# An antibody Fv against bacterial GTP pyrophosphokinase

The target, a bacterial GTP pyrophosphokinase: MSNLERAIILATRAHAGQIDRSGQPYILHPLRVMLKMSSEEARIVAVLHDVLEDTDVTAHDLAAEGFSEEIVEAVQAMSRQEDEDYEDFVLRAKQNSLARTVKMADIEDNMDPSRNVEPSEKDMERLSKYGKALDELMTETENAR

The starting Fv, numbered sequentially along each chain: VH: QVQLVQSGAEVKKPGSSVKVSCKASGGSVSKDPISWVRQAPGQGLEWMGWIIPSNGFTNYAQKFQGRVIITADESSNTAYMELNSLKSEDTAVYYCAKNDLEYDYDSGLLILTGMDIWGQGTMVTVSS VL: DIVLTQTPLSLPVSLGDQASISCRSSQSRSERRQEFSFHWYLQKPGQSPKLLIYKISERYSGVPDRFSGSGSGTDFTLKISRVEAEDLGVYFCSQISKSGRITFGAGTKLELK

Predicted complex (target, then binder):
Amino acid sequence: MSNLERAIILATRAHAGQIDRSGQPYILHPLRVMLKMSSEEARIVAVLHDVLEDTDVTAHDLAAEGFSEEIVEAVQAMSRQEDEDYEDFVLRAKQNSLARTVKMADIEDNMDPSRNVEPSEKDMERLSKYGKALDELMTETENAR
Amino acid sequence: QVQLVQSGAEVKKPGSSVKVSCKASGGSVSKDPISWVRQAPGQGLEWMGWIIPSNGFTNYAQKFQGRVIITADESSNTAYMELNSLKSEDTAVYYCAKNDLEYDYDSGLLILTGMDIWGQGTMVTVSS
Amino acid sequence: DIVLTQTPLSLPVSLGDQASISCRSSQSRSERRQEFSFHWYLQKPGQSPKLLIYKISERYSGVPDRFSGSGSGTDFTLKISRVEAEDLGVYFCSQISKSGRITFGAGTKLELK
């Protein structure tokens, strides 16, 4: 079974050369989200959460690296599907306990105003969507029994 | 409108180094990637690397990793490319160019798009 | 790294002809971000390259509407509907990898017959 150090190495290599909105290396975002997690599994999912969406890394590649089925499924739950509307994506992520925890921290990092000094009209619209998504993720999952 | 002006032509001996400057005027390019591209006589274009001047974030073509050093001085609005251990096959025109960036809301990434502003080129000749 | 294969390498034309230049990528880009990654440049004799088409099909400022770009996946095309003398030169395709590294095709020389 793989571990956190291998997840960090994989994510850093996969995101190499990618740029965040403030012009910084993109890897800093998964690392910040990872540092907000309290369990090893949540940290692994957090640091890997964008590799399927933003890089050439596949779910098969994650399995081949030795990440558990639970971790791979959580990373898949963090990855928006083609033509999936955002509200449906949030509800799908909510059904996976690891993805739910990571998604809340991901949204909080994306909402951080220190990295977007002059938000556009489109940014303000996204902040509203992020606020609604965070409220949904904090709501108890129906039919836990 | 932003313009990129490069330092003058250079003649170098094998084994030496060259450092070409690229000064922006008419606006700041500190947040845009500045690429270096070379073209040997009669040949095509070869990307060497880029830098984001404001934070020093660099990306290098694999072929040049270890031989090229790209730097920037944000205060003077100038980027530099240094190529070491020169050989005759390094004889080329060296261009700097500003990449444009677009934000992709779906991925959260700034994506490099086209190189929309180019310097005039600097001829570097390597001969014994 | 991405490899771009341009065809033809030399394209002799008469003024007024339609011209078509192909560029094939070694890397499939069927994802949403494909449109950001692919561009065309024109280099006229004695000049620096200039951006012509960006994001597959968008004409850069000042580029006449006789130029059009298209493509998806691994295959991209630049078309000139009616070639004019000012269009002569070398055309380069370019693609940017997900890691921000840039590749150019070998170039296509558009020249008079």

All structures and effects described here come from a structural model and are plausible predictions, untested by experiment.

## CDR-H2 and its neighbors

The first mutant has alanine in place of heavy-chain Asn59, which grazes target Gly17, and arginine in place of heavy-chain Tyr105, which hydrogen-bonds to target Arg21, Ser120 and Asp123 and lies against Lys122 and Arg126. The pair is predicted to weaken binding greatly. Neither new residue holds a contact, and this largely basic patch probably repels arginine.

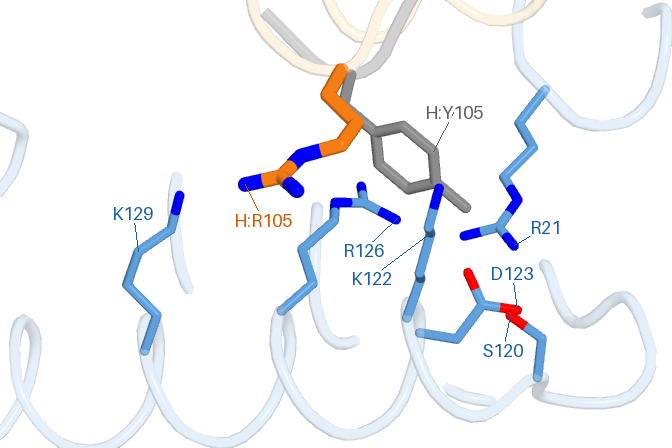
Arginine replacing heavy-chain Tyr105 near target Arg21, Asp123 and Arg126, with the old side chain gray, the new orange and target residues blue. Only one of the repeated predictions is pictured each time, with dashes for its possible hydrogen bonds; the text follows the consensus of the predictions, so the two can differ.

Leucine goes in place of heavy-chain Phe57, which covers target Gly17, Ile19, Gln24 and Pro25, with arginine in place of heavy-chain Asn59. This mutant is inferior by the score. Arginine reaches target Ala16, but leucine only brushes the surface, suggesting that it needs a broad ring.

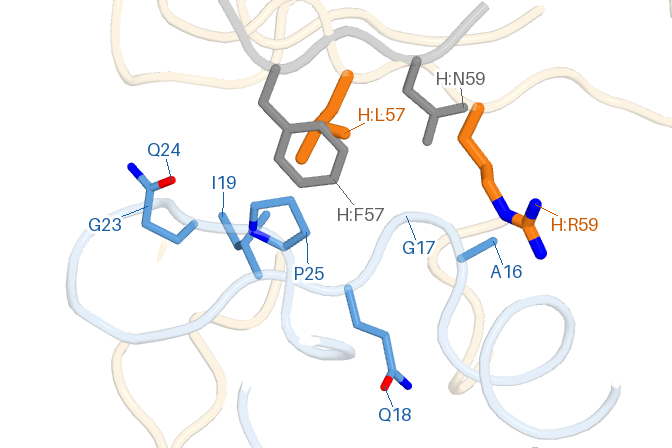
Heavy-chain Leu57 and Arg59 beside target Ala16, Ile19 and Pro25.

Glutamine in place of heavy-chain Tyr103, which rests on target Arg21, accompanies tyrosine in place of light-chain Arg33 and leucine in place of light-chain Ser99, both marginal contacts. The combination is computed to be unfavorable. Leucine meets target Ala16, but glutamine hardly reaches Arg21 and light-chain Lys98 leaves target Thr55. The responsible change is unclear.

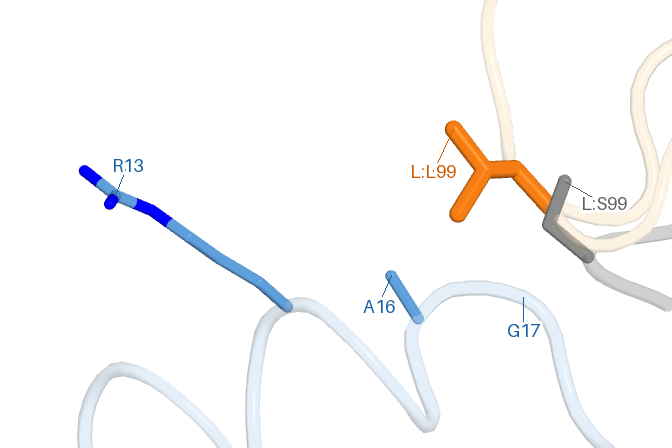
Leucine replacing light-chain Ser99 near target Ala16 and Gly17.

Isoleucine is tried in place of both heavy-chain Trp50 and Phe57, which share target Ile19. This is expected to reduce affinity. Position 50 loses contact and position 57 keeps only target Gly17 and Pro25; the smaller side chains apparently cannot enclose Ile19.

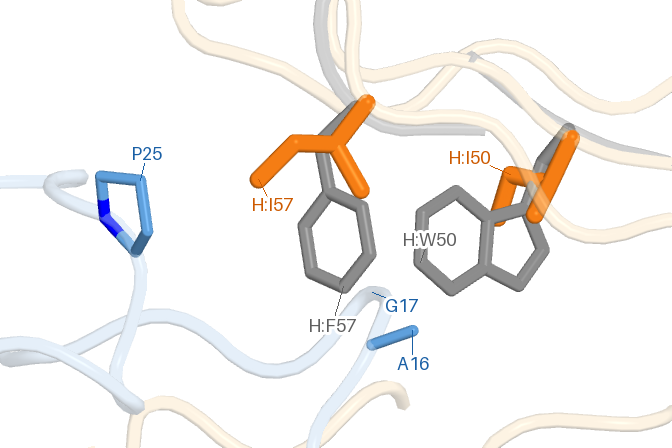
Heavy-chain Ile50 and Ile57 near target Gly17 and Pro25, with the old binder overlaid on the new pose.

Another mutant has proline in place of heavy-chain Ile52, which touches target Ile19, and aspartate in place of heavy-chain Asn55 and Ser107, which hydrogen-bond to target Gly23 and Tyr26 respectively. It is far inferior by the score. The pose shifts, Asp55 loses contact, and Asp107 lies near target Asp50, Glu53 and Asp54, where repulsion is likely.

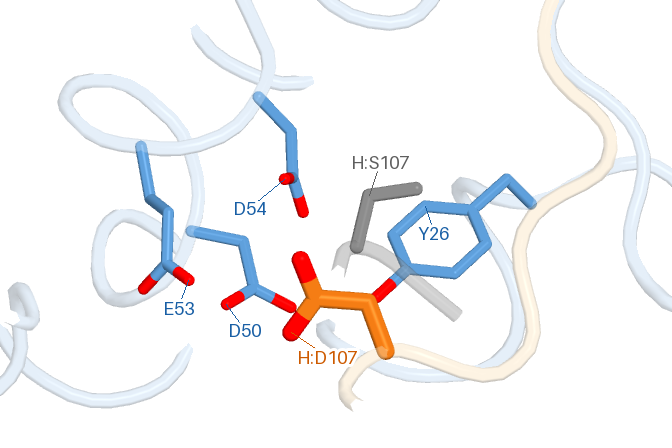
Aspartate replacing heavy-chain Ser107 near target Asp50, Glu53 and Asp54.

## The CDR-H3 loop

Serine goes in place of heavy-chain Leu101, which grazes target Ile19, and phenylalanine in place of heavy-chain Leu110, which lies along target Ile19 to Arg21 and pairs with the Ile19 backbone. The result is computed to be strongly unfavorable. Phenylalanine keeps those contacts, but the pose moves and heavy-chain Trp50 and Ile52 leave Ile19, perhaps displaced by the ring.

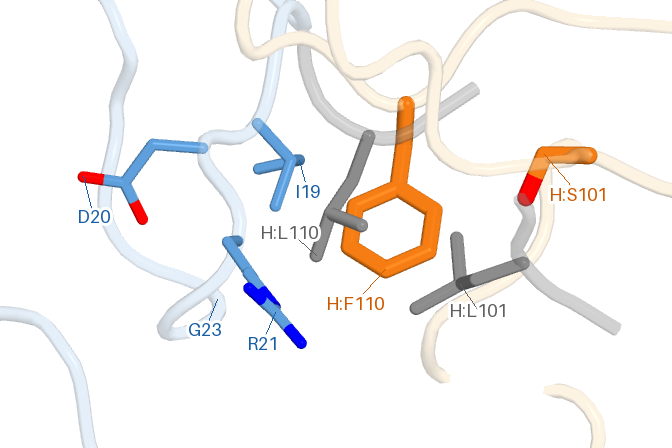
Heavy-chain Phe110 and Ser101 beside target Ile19, Asp20 and Arg21.

Lysine in place of heavy-chain Tyr105 and aspartate in place of heavy-chain Ser107 join alanine in place of heavy-chain Leu109, which sits against target Gln18, Tyr26 and Asp54. A large reduction in affinity is expected. No reliable pose emerges, though the starting geometry suggests that both new charges face like charges.

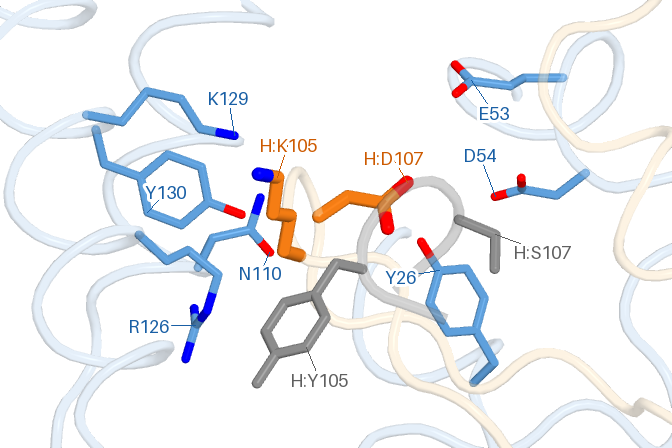
Heavy-chain Lys105 and Asp107, with target Glu53, Asp54 and Arg126.

The next mutant has glutamine in place of heavy-chain Leu109, tyrosine in place of heavy-chain Leu110 and valine in place of heavy-chain Thr113, which makes no steady contact. It is predicted to weaken binding severely. The model cannot place the antibody with confidence, so the cause is uncertain, although position 110 again carries a ring.

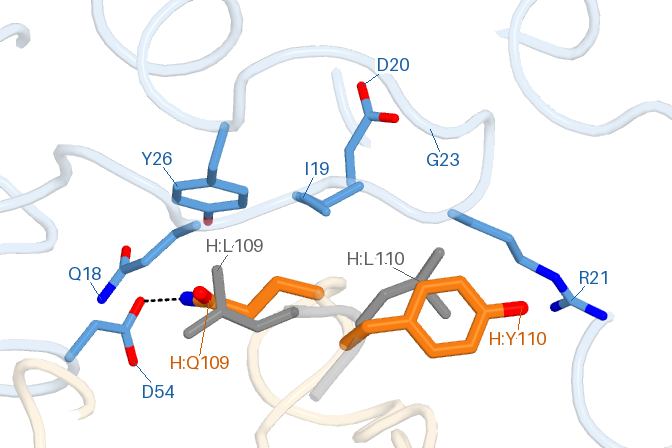
Heavy-chain Gln109 and Tyr110, with target Gln18, Ile19, Arg21 and Tyr26.

Valine in place of heavy-chain Leu109 comes with asparagine in place of light-chain Lys98, which contacts target Gln18 and Thr55 and forms a salt bridge with Asp56. By the score, this is much inferior. Valine reaches only target Tyr26, and asparagine bonds to the Asp54 backbone while giving up Thr55 and Asp56. Both side chains may be too short.

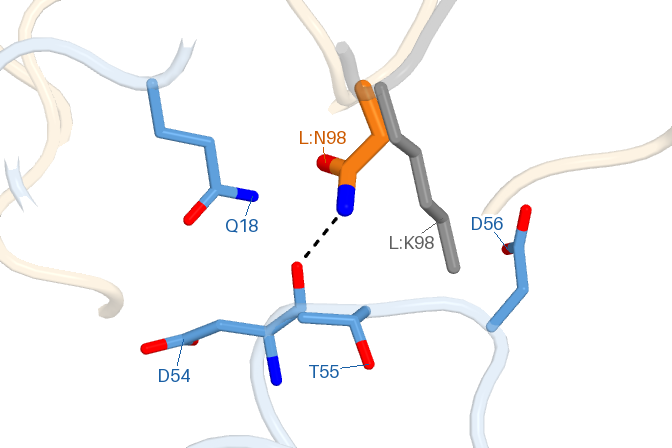
Asparagine replacing light-chain Lys98 near target Asp54, Thr55 and Asp56.

Asparagine goes in place of heavy-chain Asp106, the salt-bridge partner of target Arg126, with alanine in place of heavy-chain Leu109. The pair is computed to be highly unfavorable. No dependable pose is found; shortening position 109 is again a suspect, but the lost charge may contribute.

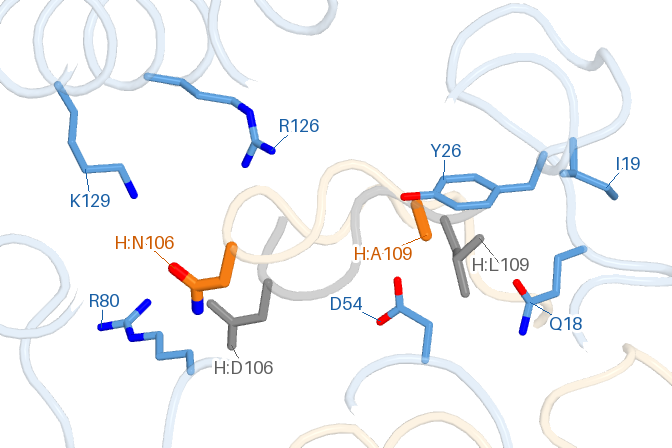
Heavy-chain Ala109 and Asn106, with target Gln18, Tyr26 and Arg126.

At the same contact sites, methionine goes in place of heavy-chain Leu109, arginine in place of heavy-chain Leu110 and leucine in place of light-chain Lys98. Predicted affinity is essentially unchanged. Methionine reproduces leucine's contacts, arginine keeps the backbone pairing with target Ile19, and Leu98 still rests on target Thr55. Long, flexible replacements seem to fit at 109 and 110.

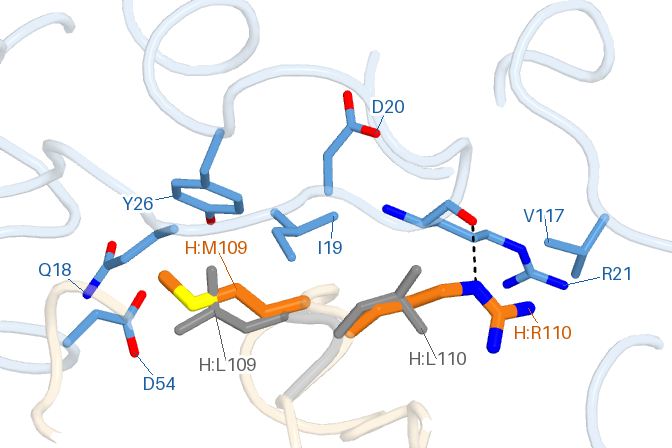
Heavy-chain Met109 and Arg110 beside target Ile19, Arg21 and Tyr26.

## CDR-H3 and the light-chain loops

Glycine is tried in place of heavy-chain Tyr103, over target Arg21, with histidine in place of light-chain Arg33, which skims target Asp54. The mutant is comparable by the score, and the starting Fv remains the best design so far. Both positions now make little or no contact, so neither appears essential.

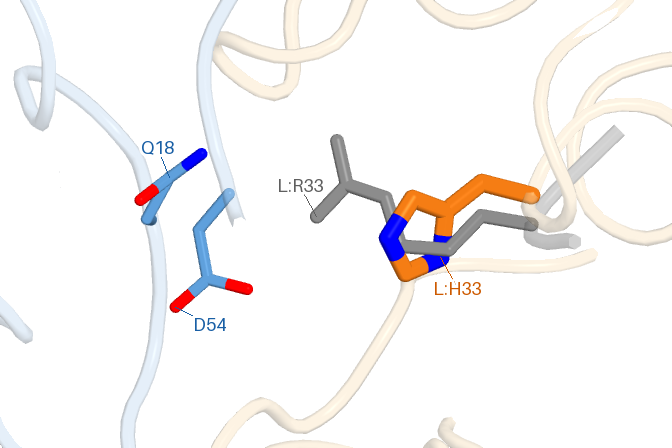
Histidine replacing light-chain Arg33, with target Gln18 and Asp54.

Glutamate goes in place of heavy-chain Gly108, which lightly touches target Ile19 to Arg21 and Tyr26, and asparagine in place of light-chain Gly100, which grazes target Gly17. Together they are predicted to strengthen binding, and both are carried forward. Glutamate lies against target Asn110, forms a salt bridge with Arg126 and hydrogen-bonds to Tyr130, while asparagine bonds to the Gly17 backbone. Each probably fills unused space with a matching polar group.

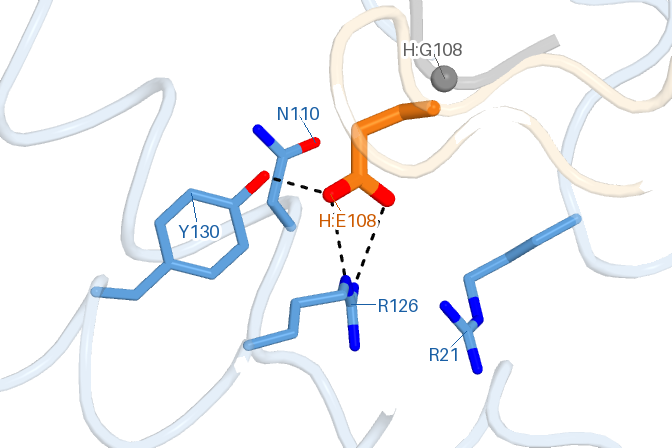
Glutamate replacing heavy-chain Gly108 among target Asn110, Arg126 and Tyr130.

On this background, leucine goes in place of heavy-chain Asp106, now paired with target Arg80, and arginine in place of the new heavy-chain Glu108. The effect is computed to be neutral, and neither is kept. Leucine makes little contact, but arginine finds target Asp50, Tyr26 and Asn110. Either charge can evidently find a partner from position 108.

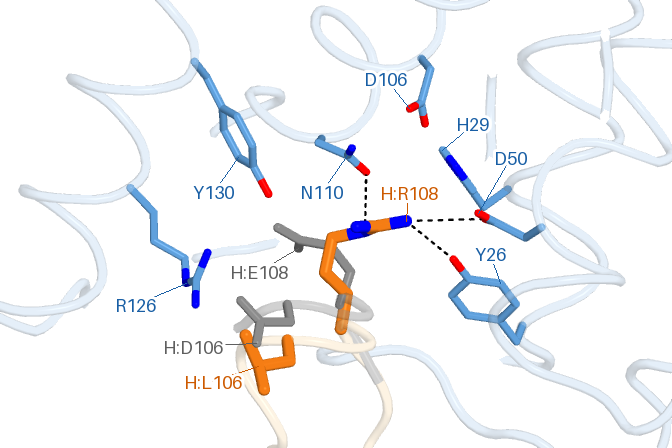
Heavy-chain Arg108 and Leu106, with target Tyr26, Asp50 and Asn110.

Phenylalanine goes in place of heavy-chain Tyr103, now hydrogen-bonded to target Arg21 and Arg126, with glutamine in place of heavy-chain Leu109, against target Gln18, Tyr26 and Asp54, and asparagine in place of light-chain Ser99, which skims target Ala16 and Gly17. The set is expected to enhance affinity, giving a new best design so far. Phenylalanine stays on Arg21, glutamine hydrogen-bonds to Gln18 while still touching Tyr26, and asparagine bonds to the backbone of target Ala14 and Ala16. These bonds probably help, and glutamine's earlier poor showing may reflect its companion changes.

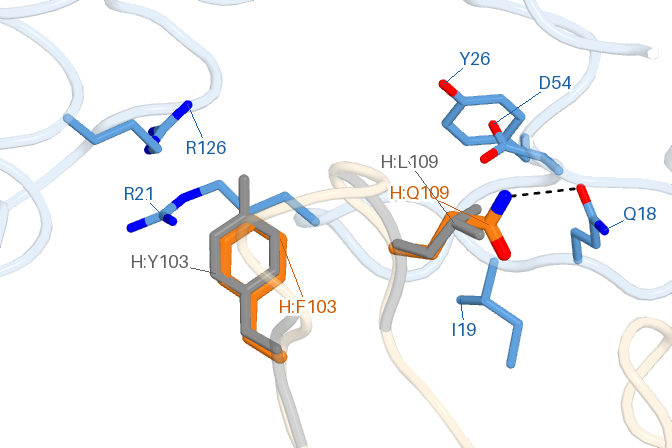
Heavy-chain Gln109 and Phe103 beside target Gln18, Arg21 and Tyr26.

## The rim of the interface

Histidine goes in place of heavy-chain Asn55, at target Gly23 and Gln24, and tyrosine in place of light-chain Lys98, at target Thr55 and Asp56. The score is about level with the best design so far, which stands. Histidine bonds to the backbone of target Ser22, and tyrosine lies over Thr55 and Asp56, perhaps offsetting the lost salt bridge.

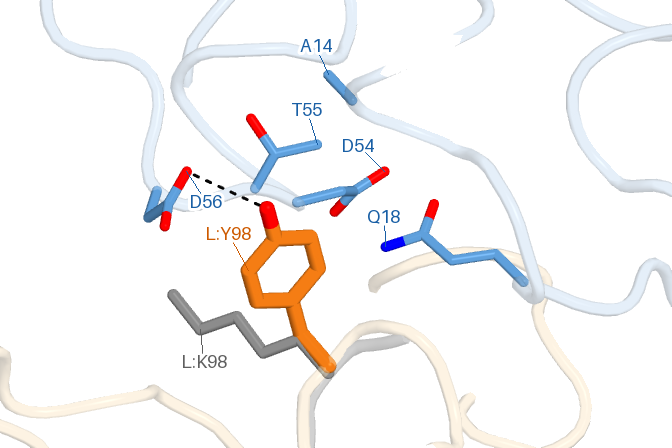
Tyrosine replacing light-chain Lys98 beside target Thr55 and Asp56.

Lysine in place of heavy-chain Ser107, whose backbone bonds to target Tyr26, is paired with leucine in place of light-chain Lys98. No appreciable change in affinity is expected, and neither is adopted. Lys107 gains a salt bridge with target Asp54 as position 98 loses its own with Asp56, so the effects may cancel.

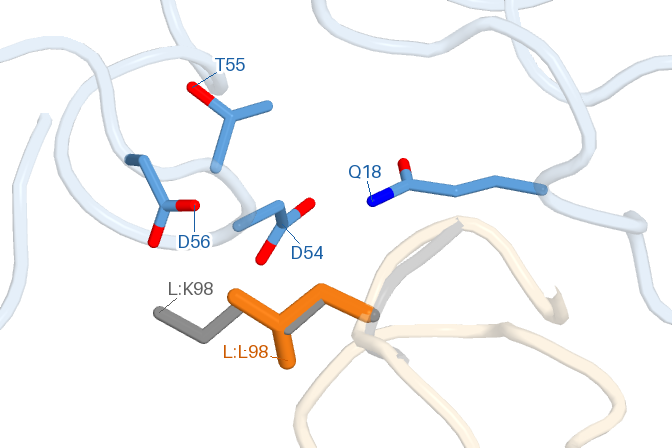
Leucine replacing light-chain Lys98 near target Thr55 and Asp56.

## The interface as a whole

The best design carries heavy-chain Phe103, Glu108 and Gln109 and light-chain Asn99 and Asn100. It is far superior to the start by the score, with a confidently modelled interface.

Its sequence: VH: QVQLVQSGAEVKKPGSSVKVSCKASGGSVSKDPISWVRQAPGQGLEWMGWIIPSNGFTNYAQKFQGRVIITADESSNTAYMELNSLKSEDTAVYYCAKNDLEFDYDSEQLILTGMDIWGQGTMVTVSS VL: DIVLTQTPLSLPVSLGDQASISCRSSQSRSERRQEFSFHWYLQKPGQSPKLLIYKISERYSGVPDRFSGSGSGTDFTLKISRVEAEDLGVYFCSQISKNNRITFGAGTKLELK

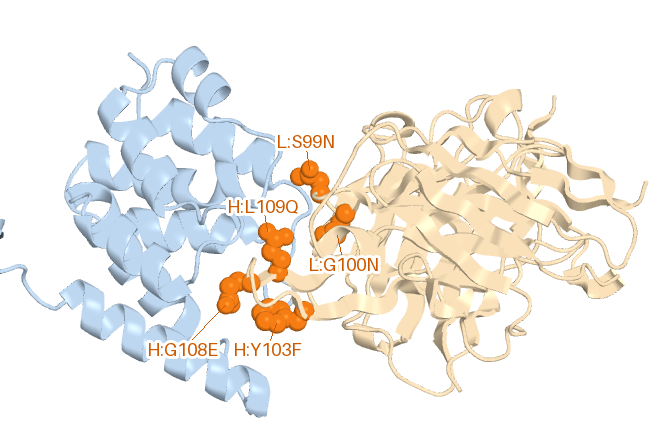
The final complex, with the target pale blue, the binder pale orange and changed side chains as orange spheres.

The predictions favor enclosing target Ile19 with aromatic heavy-chain Trp50 and Phe57, alongside Ile52 and a non-aromatic Leu110 that pairs with the target backbone. They favor heavy-chain Tyr105 on the helix bearing target Asp123 and Arg126, a long charged side chain at heavy-chain 108, and one at 109 long enough to span target Gln18 and Tyr26. Asparagines at light-chain 99 and 100 suit the exposed target backbone from Ala14 to Gly17, while light-chain 98 accepts lysine, leucine or tyrosine against target Thr55.

They disfavor positive charge at heavy-chain 105, negative charge at 107, short side chains at 109, rings at 110 and loss of the CDR-H2 aromatics. Because every mutant combines changes, each of these preferences is an inference.